Fitting a nanobody to the strands of a bacterial ferredoxin-type protein

A surface of β-strands poses a mixed chemical problem: a binder must cover nonpolar side chains while replacing the water around nearby backbone groups and charges. The target here was a bacterial 4Fe-4S ferredoxin-type domain-containing protein, and the binder was a nanobody. All structures and effects on binding were computed by a predictive model, not measured.

Target sequence: MEKKKAITTEVNKGKAIFSLFPGLCKGCGLCREKCPEKALNWSEKLGVYGTPTVIPDPALCKACRICEQVCPDCAIAIMRKDGDKDK

Starting nanobody: EVQLVESGGGVVQPGRSLRLSCAASGFTLRYYYNHWVRQAPGKGLEWIGNIDLYGSTDYNPSLKSLVTISRDDSTNTLYLQMNSLRAEDTAIYYCARERLDYYYDYYDLDYWGKGTLVTVSS

Structure prediction before any mutation:
């Protein structure tokens, strides 16, 4: 299964970047169910099976990484712009 | 102020290798897709490749065996390694930043460097 270019969104007041890889996302919805802020919505962008992918509400997402951790297809990545060393 | 400055161009002999640099200021390269594009004399722009936030690269299939894109986060610098250069590789080489945007699923290269000229000649 070929990785597609990520769809990127700034979240958490610009302090992080949410990346969704539609070439990996199978549309299972687990990330939406587990998001503690309920920040993930279905998106018009389609994934591997022609199913909806997710888009974060940038005002709600706190970049907690739960969606990254629970995604069974590794279709979500969170990059924090850590000002105190992002290593 | 967002700036991209290419360097490392010049006259090289066929068959040689050359590494171009792109120094970024005013933003952190790692948070963006960044691209290399070239323009040969009298021709249109030709996309070379890009590197994503996570270090994954994608290349123009016609150039894939000849080029490598890398990034040094500690110096905020993008690189283009070119091998086995030929006269057809003579061009102005540009680095460009891709805008972050979920709602726009097309390339939007919002900042470009001034370019660096590479001439492959005996």
């Amino acid at each position: 299964m070929e990785k597609k270019k990520a769809i990127t969104t700034e979240v958490n007041k610009g302090k992080a970047i949410f990346s969704l890889f539609p070439g990996l996302c199978k549309g299972c919805g687990l990330c939406r169910e587990k998001c503690p802020e309920k920040a993930l919505n279905w998106s018009e962008k389609l994934g591997v099976y022609g199913t909806p992918t997710v888009i974060p509400d940038p005002a709600l997402c706190k970049a907690c990484r739960i969606c990254e951790q629970v995604c069974p297809d590794c279709a979500i990545a969170i990059m924090r712009k850590d000002g105190d060393k992002d290593k | 102020e967002v700036q991209l400055v290419e360097s490392g161009g010049g006259v090289v002999q066929p068959g040689r290798s050359l590494r171009l640099s792109c120094a970024a200021s005013g933003f952190t390269l790692r948070y963006y897709y960044n691209h290399w594009v070239r323009q040969a004399p009298g021709k249109g722009l030709e996309w070379i490749g890009n590197i994503d936030l996570y270090g994954s690269t994608d290349y123009n299939p016609s150039l894939k065996s000849l080029v490598t894109i890398s990034r040094d986060d500690s110096t905020n610098t993008l690189y283009l390694q070119m091998n086995s250069l030929r006269a057809e590789d003579t061009a102005i080489y540009y680095c460009a930043r891709e805008r972050l945007d979920y709602y726009y699923d097309y390339y939007d290269l919002d900042y470009w460097g001034k370019g660096t000229l590479v001439t492959v000649s005996s």

Numbering ran sequentially along each chain, without an antibody scheme, and residues below are the binder's unless assigned to the target. Initially, CDR1 and CDR2 gathered around target I17 and M79, while CDR3 reached target K5, T8, E10 and K45. Each mutant was compared with the template, the best design so far.

Y33Q+Y103I replaced two tyrosines. Y33 in CDR1 had lain against target K5 and A6, hydrogen-bonding to the latter's backbone, and Y103 in CDR3 against target I55. The pair was computed to be unfavorable. No reliable pose emerged, so lost aromatic packing was only a plausible cause.

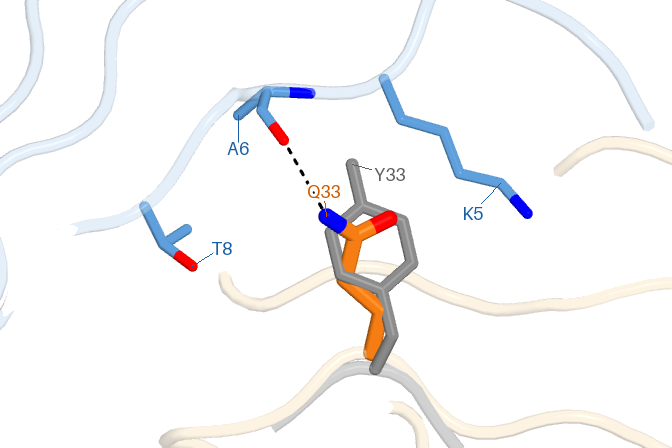
Y33Q beside target K5, A6 and T8, with the old side chain gray, the new one orange and target residues blue. Only one of the repeated predictions is pictured each time, with dashes for its possible hydrogen bonds; the discussion ignores those that don't recur across predictions.

In L53N+Y54I+Y102E+Y107V, the CDR2 residue L53 had covered target I17 and M79, and Y54 target S19, F21, A77 and M79. Y102 had grazed target I7 and T8, and Y107 had met target K5. This mutant was computed to be strongly unfavorable and could not be placed confidently. A polar amide facing nonpolar residues may have contributed.

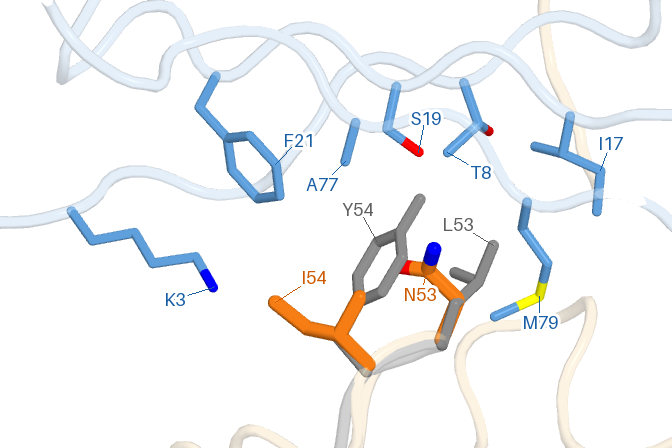
Y54I and L53N, overlaid on the template's pose, near target I17, S19, F21 and M79.

G55R+L100N+D101N+Y102S mostly altered CDR3. L100 had rested on target T8, E10 and I17, D101 and Y102 had only brushed the target, and G55 had no lasting contact. The combination was computed to be favorable and became the template. In a shifted pose, N101 paired backbone to backbone with target T8 and bonded to the backbone of target E10, while N100 hydrogen-bonded to both residues. R55 and S102 touched little, and Y54 lost its bond to target S19. Strand pairing probably helped, though no mutation was isolated.

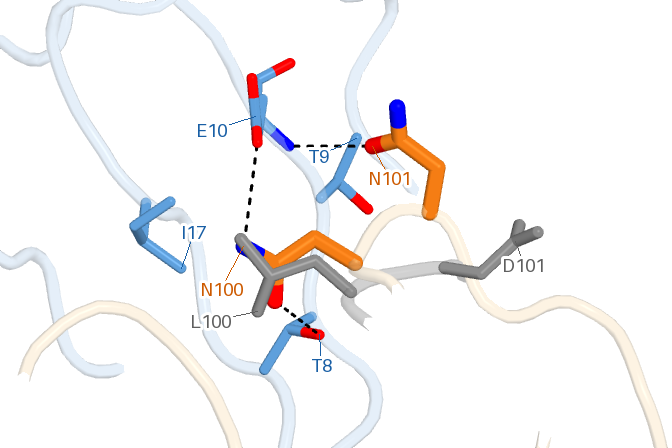
L100N and D101N beside target T8, T9, E10 and I17.

Y54R put a charge where the ring had covered target A77 and M79. It was computed to be unfavorable. Arginine formed a salt bridge with target E68 and bonded to the backbone of target I78, but also approached target R65. Repulsion and lost packing likely outweighed the new bonds.

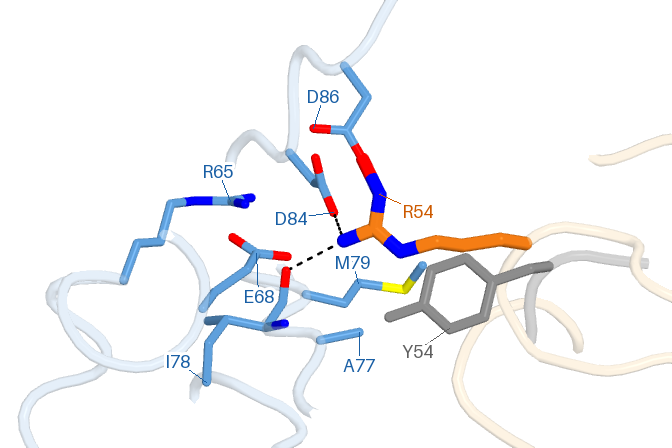
Y54R among target R65, E68, A77, I78 and M79.

Y31N shortened a CDR1 residue that had leaned on target M79 and K81 and bonded to the latter's backbone. The change was computed to be highly unfavorable. The nanobody moved, and N31 met target I17 and K81 without the methionine contact or backbone bond, suggesting that tyrosine's reach mattered.

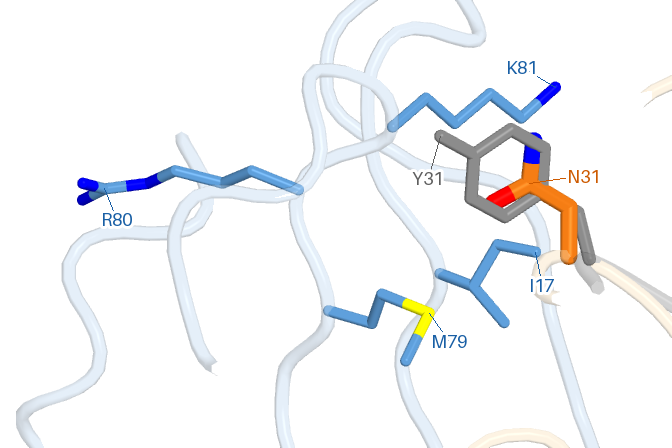
Y31N near target I17, M79 and K81.

Y32K+E98Y+N100Q+S102L involved E98's salt bridge to target K5 and N100's hydrogen bonds to target T8 and E10; Y32 and S102 had made only glancing contact. Computed to be very unfavorable, the mutant had no dependable pose. Removing the salt bridge was one possible cause among several.

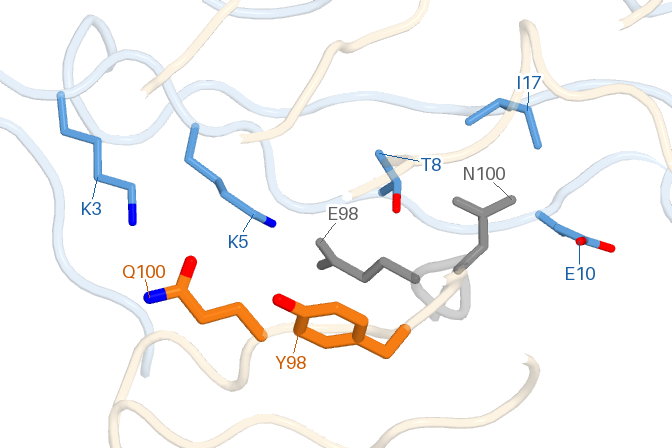
N100Q and E98Y, overlaid on the template's pose, near target K5, T8 and E10.

Before L53I+Y54V+Y104D+D105E, L53 and Y54 had together covered target I17, A77 and M79. Y104 had skimmed target K45, and D105 had no stable partner. The set was computed to be strongly unfavorable, with uncertain placement. The β-branched replacements in CDR2 may have fitted the nonpolar patch poorly.

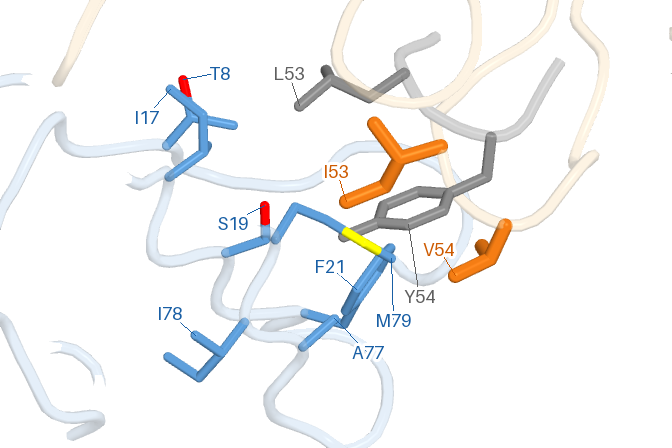
L53I and Y54V near target I17, A77 and M79.

N100L+D105Y exchanged the asparagine bonded to target T8 and E10 for the original leucine, and changed the unengaged D105. This pair was computed to be favorable and was carried forward. L100 regained target I17, N101 added hydrogen bonds to target T8 and E10, and Y105 found no steady partner. Leucine apparently supplied nonpolar cover while its neighbor did the polar work, so the earlier gain may have owed little to L100N.

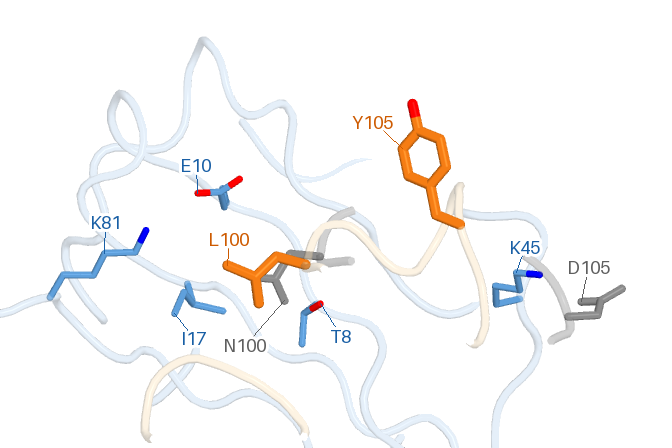
N100L and D105Y with target T8, E10, I17 and K45.

L29M+Y54F+L100I+S102Y spanned all three loops. L29 had no regular contact, Y54 had touched target F21, A77 and M79, and L100 target T8, E10 and I17. S102 by now paired with the backbone of target T8. The result was computed to be highly unfavorable. Y102 lay on target I7 and I55 instead of pairing, I100 left target I17, F54 left target F21, and N101 lost hydrogen bonds. Disruption along the strand seemed the likeliest cause.

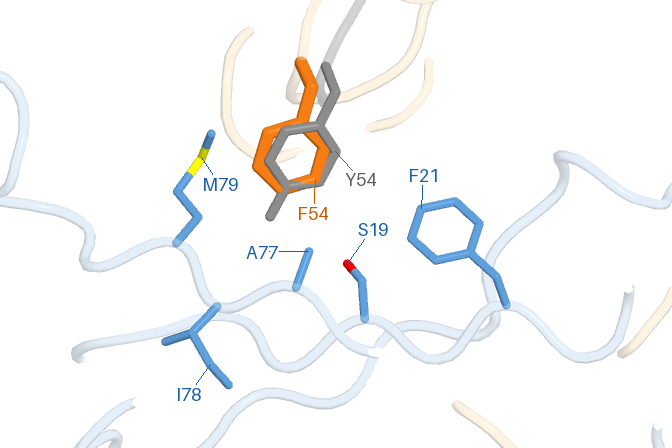
Y54F near target F21, A77 and M79.

L53F enlarged the leucine seated on target I17 and M79. This single mutation was computed to be strongly unfavorable, leaving no trustworthy pose. Since both side chains are nonpolar, size or shape probably made the difference.

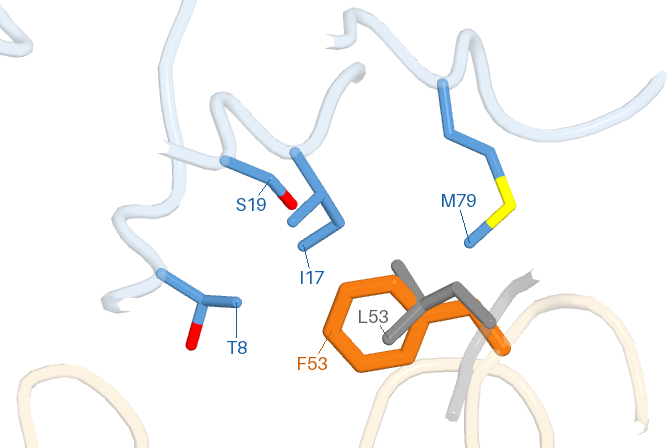
L53F beside target I17 and M79.

Y54F+L100I revisited the ring on target F21, A77 and M79 and the leucine on target T8, E10 and I17. Together they were computed to be unfavorable, though less so than with L29M and S102Y included. F54 kept its partners, but the pose shifted, I100 traded target I17 for T9, and N101 lost bonds to target T8 and E10. This pointed tentatively to isoleucine's branching.

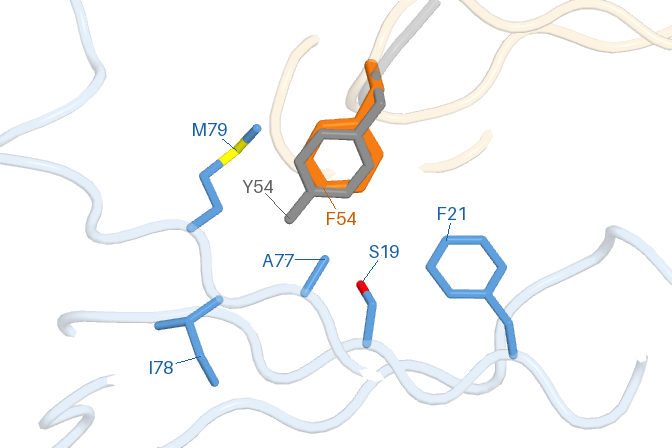
Y54F with target S19, F21, A77 and M79.

Y31R replaced a ring that now covered target I17, M79 and K81 and bonded to the backbone of target D82. Arginine was computed to be very unfavorable, and no pose was well defined. Like asparagine, it presumably lacked the broad aromatic face suited to this spot.

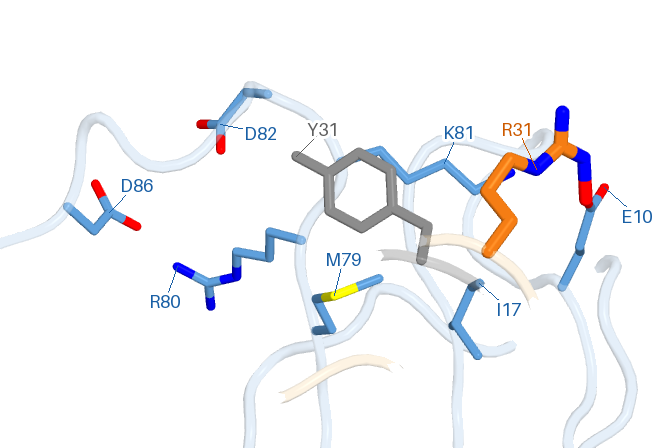
Y31R near target I17, M79, K81 and D82.

Y54F+L100G+N101G+S102Y changed the ring over target F21, A77 and M79 and the segment running along target T8 and E10. The mutant was computed to be strongly unfavorable. In a displaced pose, Y102 gained contacts around target S43 to K45, but the glycines scarcely engaged and backbone pairing vanished. Added flexibility and missing side chains probably cost more than tyrosine recovered.

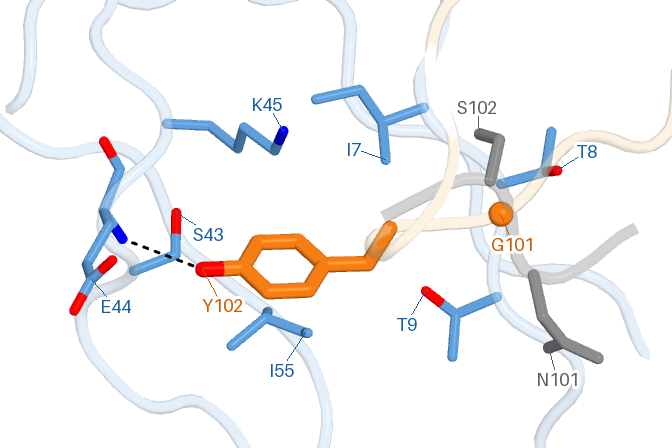
S102Y and N101G near target I7, T8, S43, K45 and I55.

Y106E altered a CDR3 residue with no persistent target contact. It was computed to be favorable and entered the template. E106 also lacked a partner, yet R30 gained a salt bridge with target D84, S102 a hydrogen bond to target T8, and Y103's backbone a bond to target K45. The effect seemed indirect, and local contacts did not explain it.

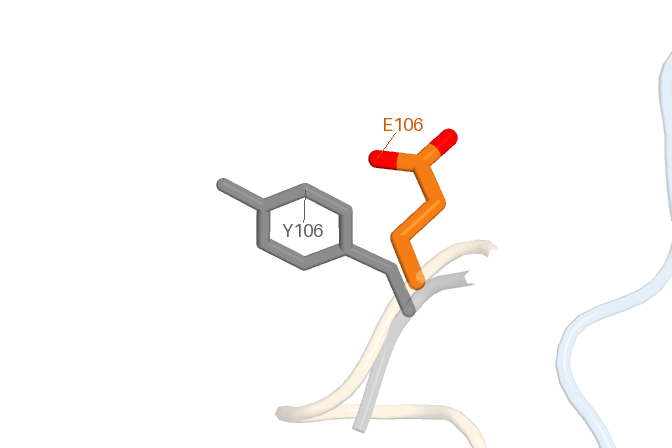
Y106E, with no target residue close enough to draw.

Y31R+Y33W+Y54R+L100A replaced Y31 and Y54 around target M79, Y33 on target K5 and A6, and L100 on target E10 and I17. These were computed to be highly unfavorable, with no credible placement. Both arginines had already fared poorly alone, so little could be inferred about tryptophan or alanine.

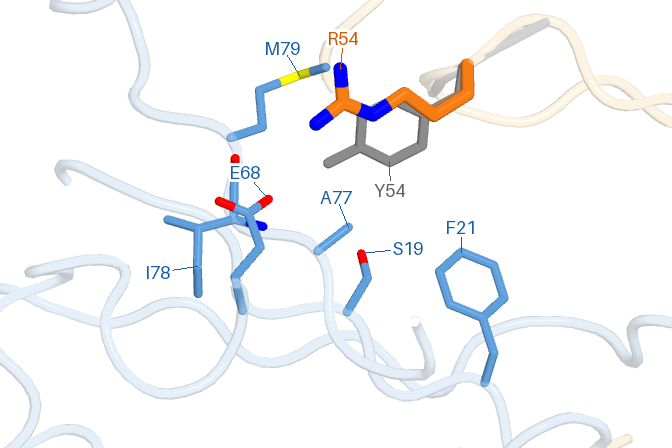
Y54R, overlaid on the template's pose, near target E68, A77 and M79.

In Y33R+Y54F+L100G+N101D, the tyrosines had covered target K5, A6, A77 and M79, L100 had touched target E10 and I17, and N101 had bonded to target T8 and E10. The outcome was computed to be very unfavorable. The pose shifted, and although F54 spread its contacts, D101 lost backbone pairing, and R33, E98 and Y107 no longer engaged target K5. Arginine may have repelled that lysine.

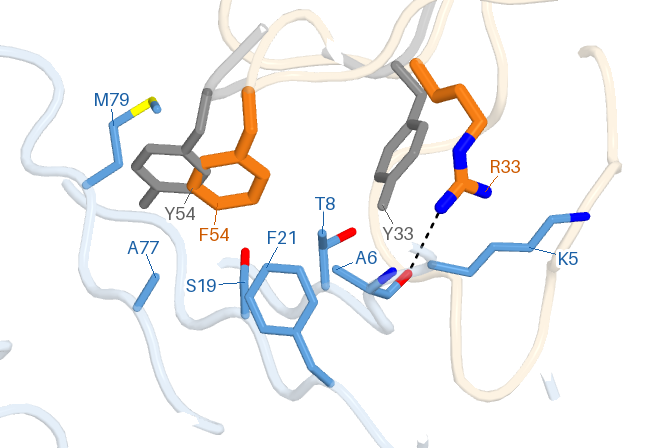
Y54F and Y33R near target K5, A6, F21 and M79.

S102L+Y107E changed the serine bonded to target T8 and the ring resting on target K5. The pair was computed to be strongly unfavorable. E107 formed a salt bridge with target K5, and L102 kept backbone pairing but lacked serine's other bonds. The pose moved, parting R30 from target D84 and L100 from target I17, losses that the new charge pair apparently could not repay.

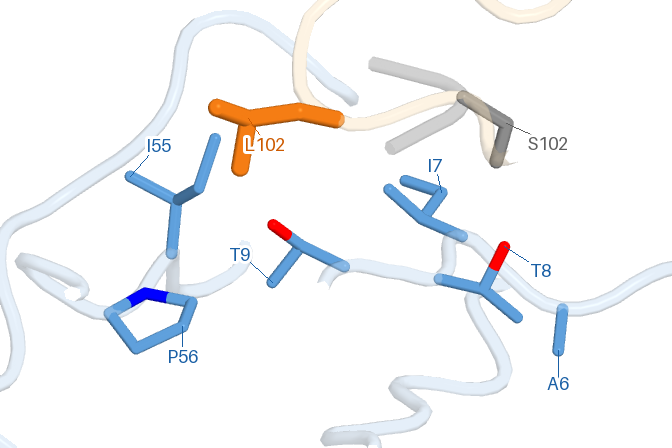
S102L beside target T8, T9 and I55.

The best design carried G55R+D101N+Y102S+D105Y+Y106E. It was computed to be far more favorable than the start, with a confidently predicted interface.

Final nanobody: EVQLVESGGGVVQPGRSLRLSCAASGFTLRYYYNHWVRQAPGKGLEWIGNIDLYRSTDYNPSLKSLVTISRDDSTNTLYLQMNSLRAEDTAIYYCARERLNSYYYEYDLDYWGKGTLVTVSS

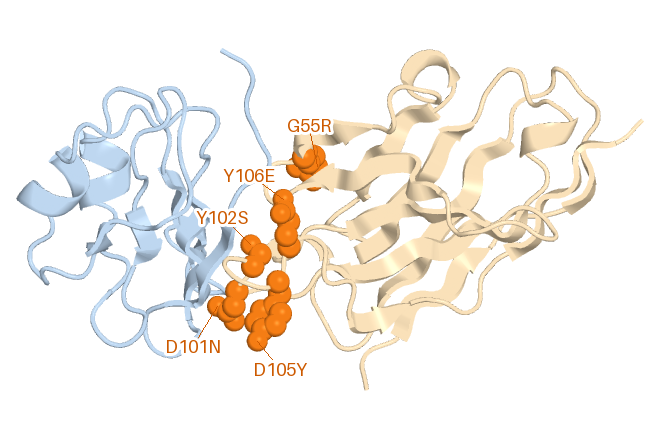
The final complex, with the target pale blue, the binder pale orange and side chains differing from the start as orange spheres.

The predictions favored nonpolar cover over target I17, A77 and M79, supplied by Y31, L53 and Y54, each supported by single mutations. Along target T8 to E10 they favored L100 for packing, followed by small, polar N101 and S102 for backbone pairing and hydrogen bonds, although this evidence came from combined mutations. Around these, Y33, E98 and Y107 held target K5, Y103 lay between target I7, K45 and I55, and R30 paired with target D84. Away from direct contact, glutamate was preferred to tyrosine at 106. The predictions argued against asparagine or arginine at 31, phenylalanine at 53 and arginine at 54, and less directly against glycine or β-branching at 100, bulk at 102, and trading an aromatic contact for a salt bridge.